Interviewer: The target is a bacterial PIN domain-containing protein: MNLFFDTSALVKYFHIEEGTEQVTALIHDSDHEVWILGLARTEFISALFKKYRTRVIDSEQLDLAIAGFEVEYTTFNVEPLSPSVTREAEELLKKYGKYEGLRTLDALHLGGFRLLADEGWVFVSADEVLCNTARLEGFKVINPCSQNESSN

The starting nanobody is: QVQLVESGGGLVQAGGSLRLSCAASGRTSGIYAMGWFRQAQGKEREFVATIRWRLGATYYTNSVKGRFTISRDDATNTVYLQMNSLKPEDTAIYYCAASTPAGILFFTSEEAYEYWGQGTQVTVSS

Backbone model:
């Protein structure tokens, strides 16, 4: 099964928080192929440096976190941030920008997914607003922070 | 449940070597990482080294890099810490730790590890 993660879901693999167990199970399943947009790497590295600037981690912890991320990153299928992805994102913004408040980074992730996705692909995001937008496009979605409860 | 049993501690002269072992038993199929922490007298426990199970990647604190080597034996669920060129400042109680699910970027933090051994004393004399 092909799973495409945005940054909100991907970070749960690397940092213990709500949804970490579900994300870990998805990534470690040998029948799954994990996909990300290259932008997710940039966003994740930026988030690590923010933790350093805000003194949540020190310099050694930052270096080790980057090294750990780089090793795991080699296991992911990475879609480059291409002009085609940008065009897909702009189309999505024109469709969902005024009603859903869809913003640039989210549109790039969903646009990258729309460009690649075939039957059976799943978009994985912890941002429920983005998940709802993906559902409106007719995509299968997993929110790792969502409980499997009855539909209300 | 995972049980961790350390061995191999002792007294050694500066410049010498020791090899610590940590045998994991119980529900070991879910172990993602195993590592070593140490606590010198009067100090907080600190990260030493860890090895990730899935990818085999190893990480070390700067003060031991190049001197210590972490390795594993999958057949016995045992992790080793080979400590070479030992210094008096390496004197501490060494604790084995195991993590079973991911949380992998902050593996220098004790909170990333669910299971702990009893500790083994390493004393390095000058």

Designer: All structures and binding outcomes here are predicted by computer, not measured in a laboratory.

Interviewer: What does A102S, in the binder's CDR3 loop, do?

Designer: It is predicted to be very harmful. The alanine rests against target T24, and with serine the model finds no reliable binding arrangement. The added hydroxyl may be costly to bury in a spot that suits a methyl group.

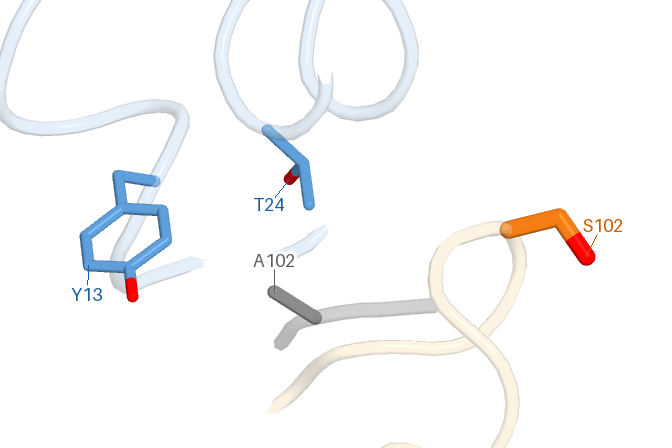
A102S, overlaid on the earlier pose, with the old side chain gray, the new one orange, and target Y13 and T24 blue. Dashes in these pictures mark polar contacts in a single prediction; a bond that most other predictions lack is treated as absent in the text.

Interviewer: And R52L, in CDR2?

Designer: Predicted affinity is lower. Arginine forms a salt bridge with target E72, which leucine only grazes, and binder F106 loses contact with target K51. The likely problem is that leucine offers the carboxylate no polar partner.

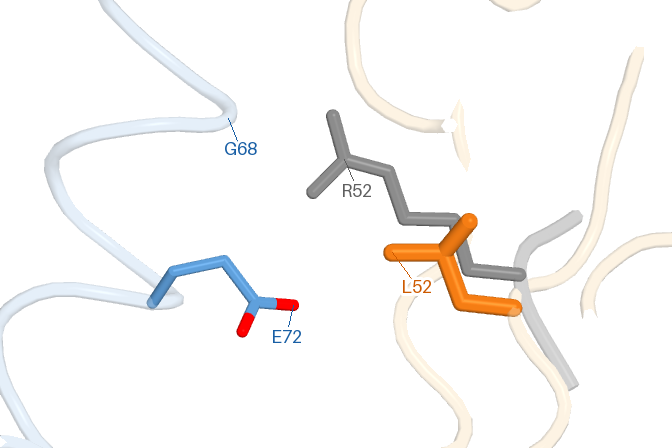
R52L beside target G68 and E72.

Interviewer: What about A112Y, in CDR3?

Designer: Predicted binding is essentially unchanged. Tyrosine lies against target I16, which alanine scarcely reaches, but the extra contact brings no evident benefit. The starting sequence remains the working design.

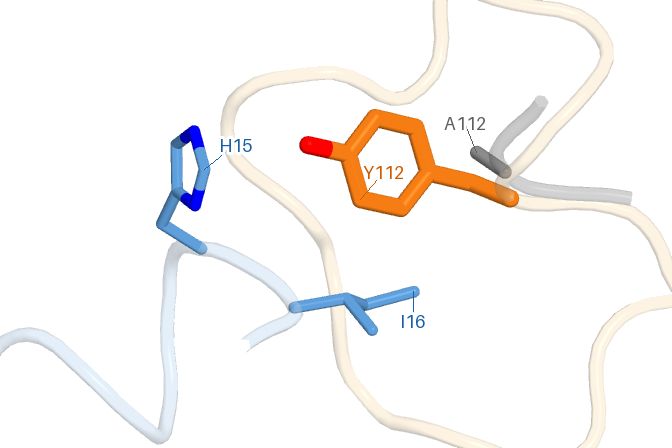
A112Y near target H15 and I16.

Interviewer: How does R54L/Y59G/G103R/A112G fare, across CDR2 and CDR3?

Designer: It gives a large predicted loss, with no dependable complex. Binder R54 normally hydrogen-bonds to target Y13 and H28 and pairs with E72, none of which leucine can do. Glycine at 59 removes a ring covering target L64, A67 and G68. Either loss could matter, but this trial cannot separate the substitutions.

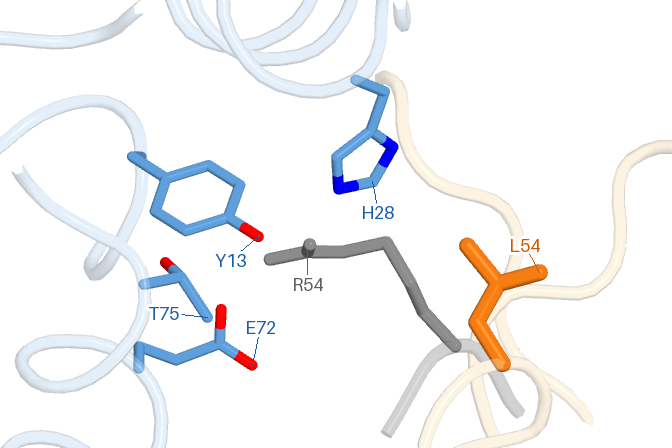
R54L, overlaid on the earlier pose, among target Y13, H28, E72 and T75.

Interviewer: And Y32F/R52Q/L105R/F106V, which also involves CDR1?

Designer: By the model, it is far less likely to bind, and its placement is uncertain. In the working design, L105 sits among target F14, F44, L48 and F69, a greasy pocket that probably resists a charge. The variant also removes the hydroxyl of binder Y32 and the charge of R52, both partners of target E72, and shrinks binder F106.

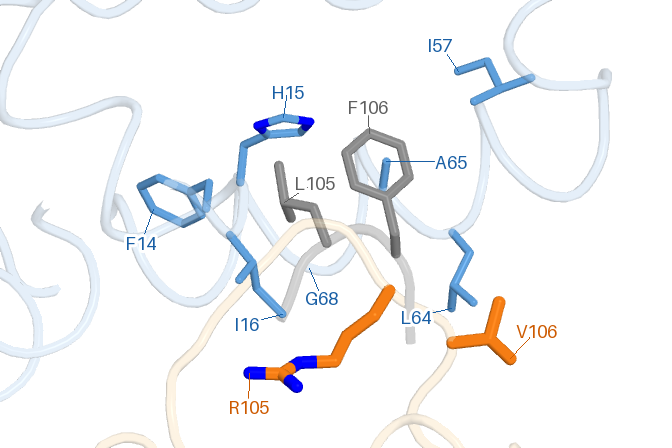
L105R/F106V with target F14, H15, I16 and L64.

Interviewer: What happens with R52N alone?

Designer: Predicted binding is greatly improved, and this becomes the working design. A hydrogen bond to target E72 replaces the salt bridge, and binder G103 gains a backbone hydrogen bond with target Y13. Unlike leucine, asparagine keeps a polar link, and being shorter than arginine, it may let CDR3 settle closer.

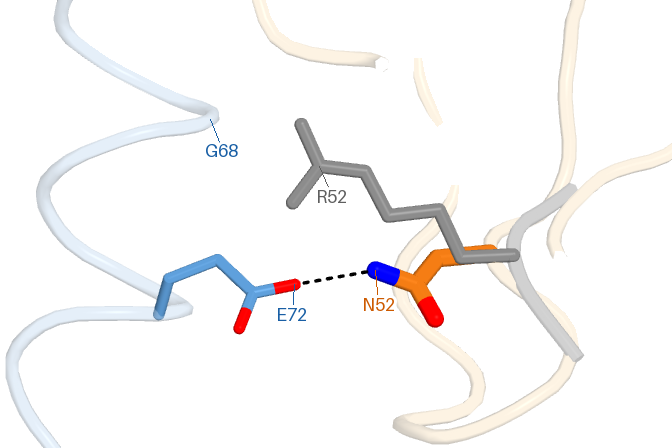
R52N beside target G68 and E72.

Interviewer: From there, what does Y32R/A57P/Y59F/A102L do?

Designer: Predicted affinity is much lower. Binder residue 32 loses its hydrogen bond to target E72 and its contact with H28, engaging Y13's backbone instead. Residue 102 moves from target Y13 and T24 to T20, and binder G103 loses its backbone bond. Proline at 57 still meets target V71, and phenylalanine at 59 adds L64 and V71, so broader packing apparently fails to offset the disruption.

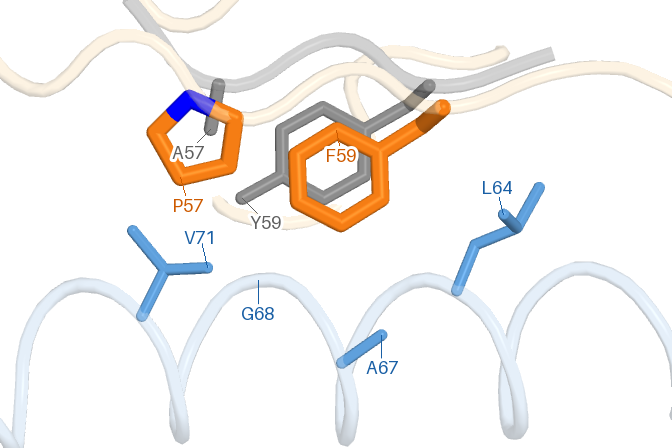
Y59F/A57P with target L64, A67, G68 and V71.

Interviewer: How about G103D/I104V/F107M/A112G, all in CDR3?

Designer: The set is predicted to be harmless, but offers no gain and is not kept. Aspartate trades the backbone bond with target Y13 for hydrogen bonds to H15 and I16. Valine bonds to target F14 through the backbone and nestles against A65 and G68, while methionine retains L64. Binder L105, however, loses target L48 and A65. Gains and losses seem to cancel.

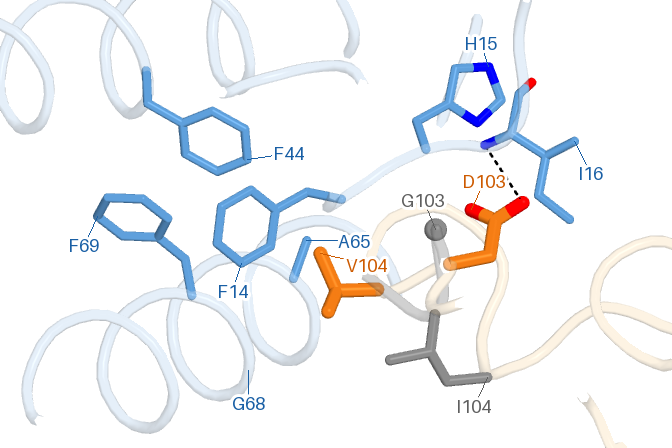
I104V/G103D with target F14, H15, I16, A65 and G68.

Interviewer: And N52F/A57Y/L105Y/F107I?

Designer: Predicted binding is sharply reduced, and no convincing complex emerges. Phenylalanine cannot reproduce asparagine's hydrogen bond to target E72. The tyrosines may also crowd target V71 and the pocket around F14, though no single cause is isolated.

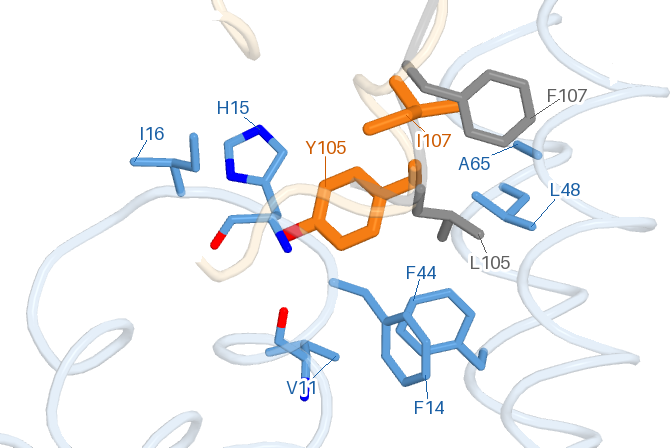
L105Y/F107I, overlaid on the earlier pose, near target F14, F44, L48 and A65.

Interviewer: What comes of Y32E/F107I?

Designer: Another large predicted loss, again without a trustworthy pose. Binder Y32 hydrogen-bonds to target Y13 and E72, so glutamate there would plausibly repel E72. Isoleucine at 107 removes a ring lying against target L64, which could also contribute.

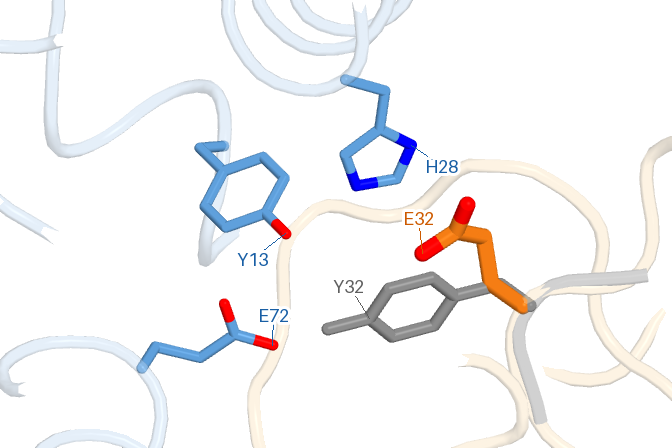
Y32E, overlaid on the earlier pose, near target Y13, H28 and E72.

Interviewer: What about Y59A/L105K/F106Y/T108K?

Designer: The model rates it much less likely to bind and cannot place it reliably. Lysines bring charge to positions that face the target's hydrophobic pocket and L64, while alanine removes the ring over target A67 and G68. Together they probably spoil the nonpolar side of the interface.

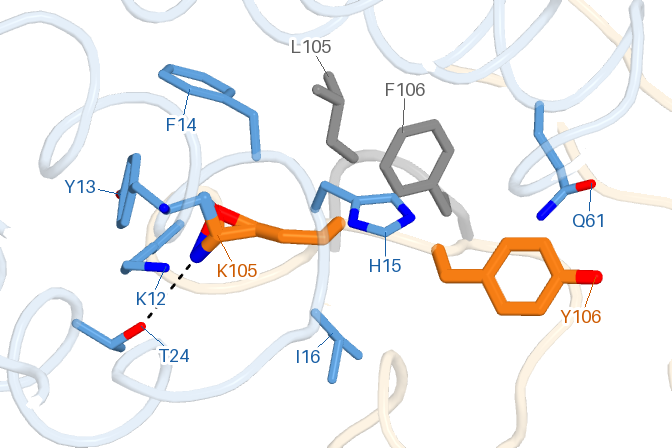
L105K/F106Y with target Y13, F14, H15 and I16.

Interviewer: And N52R/A112G?

Designer: This pair is predicted to be very harmful, leaving no credible arrangement. Undoing the helpful asparagine at target E72 is the obvious suspect, since binder A112 only brushes target I16. Yet the starting design has a defined pose with arginine, so the contacts do not explain everything.

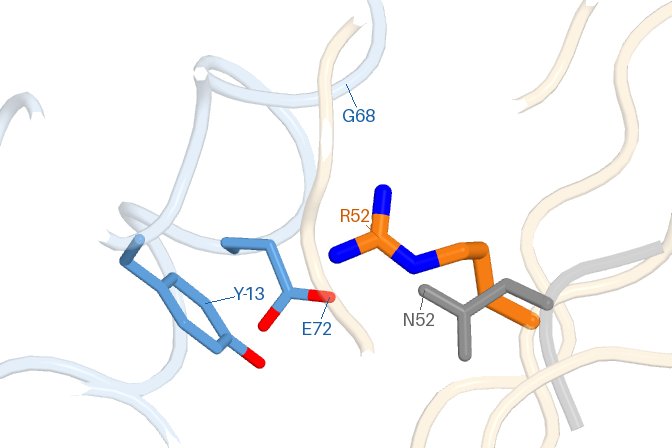
N52R near target Y13, G68 and E72.

Interviewer: How does Y32F/Y59W/G103S/T108H do?

Designer: Predicted affinity is far lower, with the pose unresolved. Phenylalanine lacks the hydroxyl for bonding to target Y13 and E72. Serine may disturb the backbone link to Y13, and the larger residues at 59 and 108 may crowd the target helix carrying L64 and A67. Their separate effects are unknown.

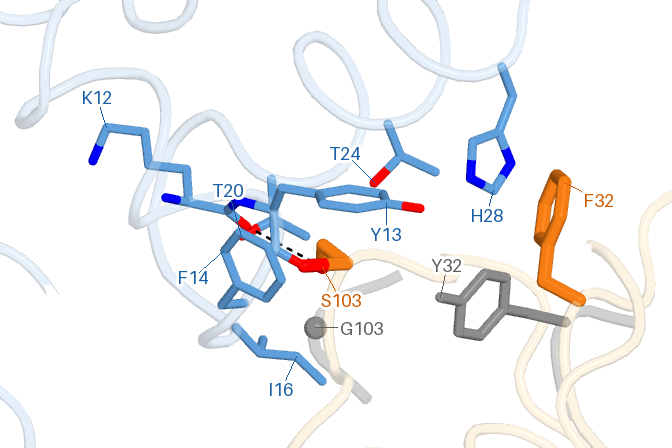
G103S/Y32F with target Y13, F14, T24 and H28.

Interviewer: What about A33S/P101Y/I104V/A112K?

Designer: It brings a predicted gain and becomes the working design. Proline at 101 hardly reaches target I16, whereas tyrosine lies against both I16 and T20. Valine at 104 turns a glancing contact into packing with target F14, H15 and I16, plus a backbone bond to Y13. Serine makes no consistent contact, and lysine just skims I16.

The closer CDR3 fit may outweigh what is lost: binder Y32's bond to target E72, G103's bond to target Y13, and L105's contact with target L48. Credit belongs to the set as a whole.

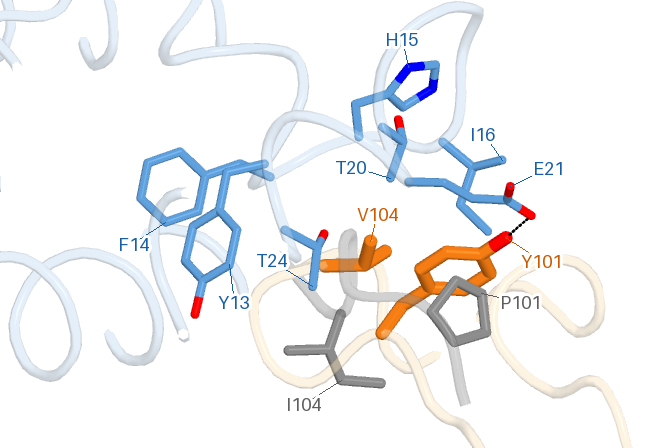
I104V/P101Y with target Y13, F14, H15, I16 and T20.

Interviewer: And G103F/V104Q?

Designer: Predicted binding is greatly reduced, with no well-defined complex. Binder G103 lies close to target Y13, F14 and E72, where a phenyl ring may not fit. Glutamine also puts a longer, polar side chain where valine meets target F14 and I16. Either could unseat the loop.

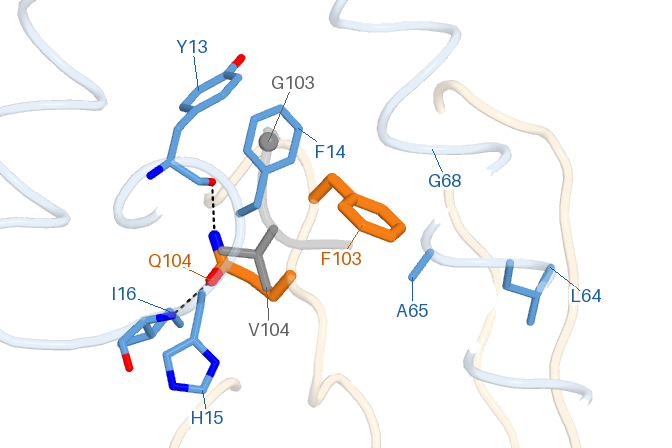
G103F/V104Q with target Y13, F14, H15 and I16.

Interviewer: What does G30S/T100P do, in CDR1 and CDR3?

Designer: It is predicted to be helpful, and both substitutions are kept. Direct contacts explain little: residue 30 has no lasting contact before or after, and proline only grazes target T24 and H28, much as threonine grazes T24. Elsewhere, binder Y32 gains hydrogen bonds to target Y13 and E72, while binder R54 loses target H28 and L55 loses target E72. Proline may stiffen CDR3 in a useful shape, but serine could contribute too.

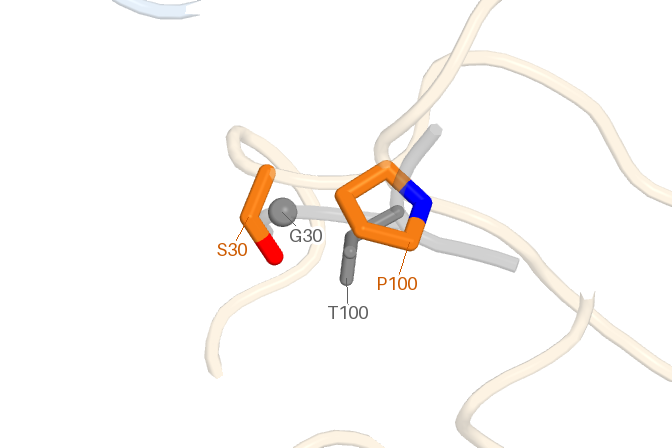
T100P/G30S, with no target residue close enough to be drawn.

Interviewer: And Y59S/L105M?

Designer: The predicted loss is large, and the model settles on no clear pose. Serine removes the ring spanning target L64, A67 and G68. Methionine stays hydrophobic but is more flexible than leucine and may fit less well against target F14, F44 and L48. Neither is tested alone.

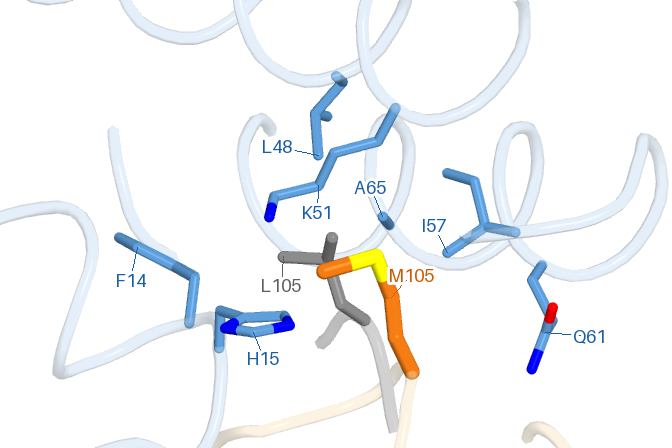
L105M with target F14, H15, L48 and K51.

Interviewer: Which design comes out best overall?

Designer: The one carrying G30S/A33S/R52N/T100P/P101Y/I104V/A112K. Its predicted binding is greatly improved over the start, and its interface is modelled with confidence.

Its sequence is: QVQLVESGGGLVQAGGSLRLSCAASGRTSSIYSMGWFRQAQGKEREFVATINWRLGATYYTNSVKGRFTISRDDATNTVYLQMNSLKPEDTAIYYCAASPYAGVLFFTSEEKYEYWGQGTQVTVSS

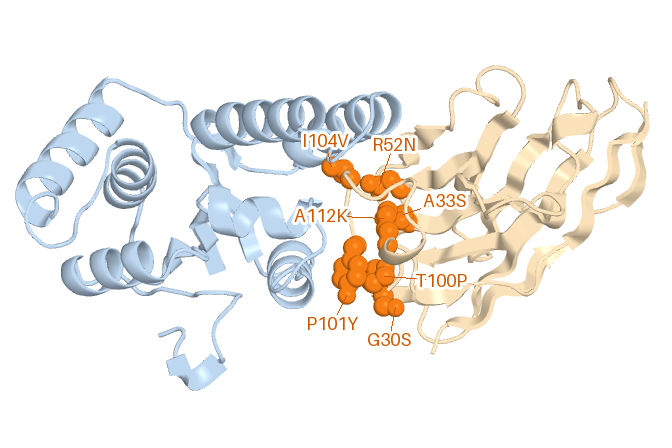
The whole final complex, with the target pale blue, the binder pale orange, and side chains that differ from the start as orange spheres.

Interviewer: So what does this target want from a binder?

Designer: The predictions favor neutral hydrogen-bond donors around target E72: asparagine at binder position 52, the clearest single gain, and tyrosine at 32, which also reaches target Y13.

They also favor a close-fitting CDR3. Small A102 and G103 sit against target Y13, with G103 bonding to its backbone, while V104 and L105 bond to the backbone of target F14. The leucine side chain meets target F14, F44 and L48, and binder Y101 covers target I16, T20 and T24. Aromatic Y59 and F107 lie over target L64 and G68, with binder L55 and A57 against target V71.

Leucine or arginine at 52 and serine at 102 are disfavored. With less certainty, because those substitutions come in groups, so are charge at 32 or 105, a small residue at 59, and bulky side chains at 102 or 103.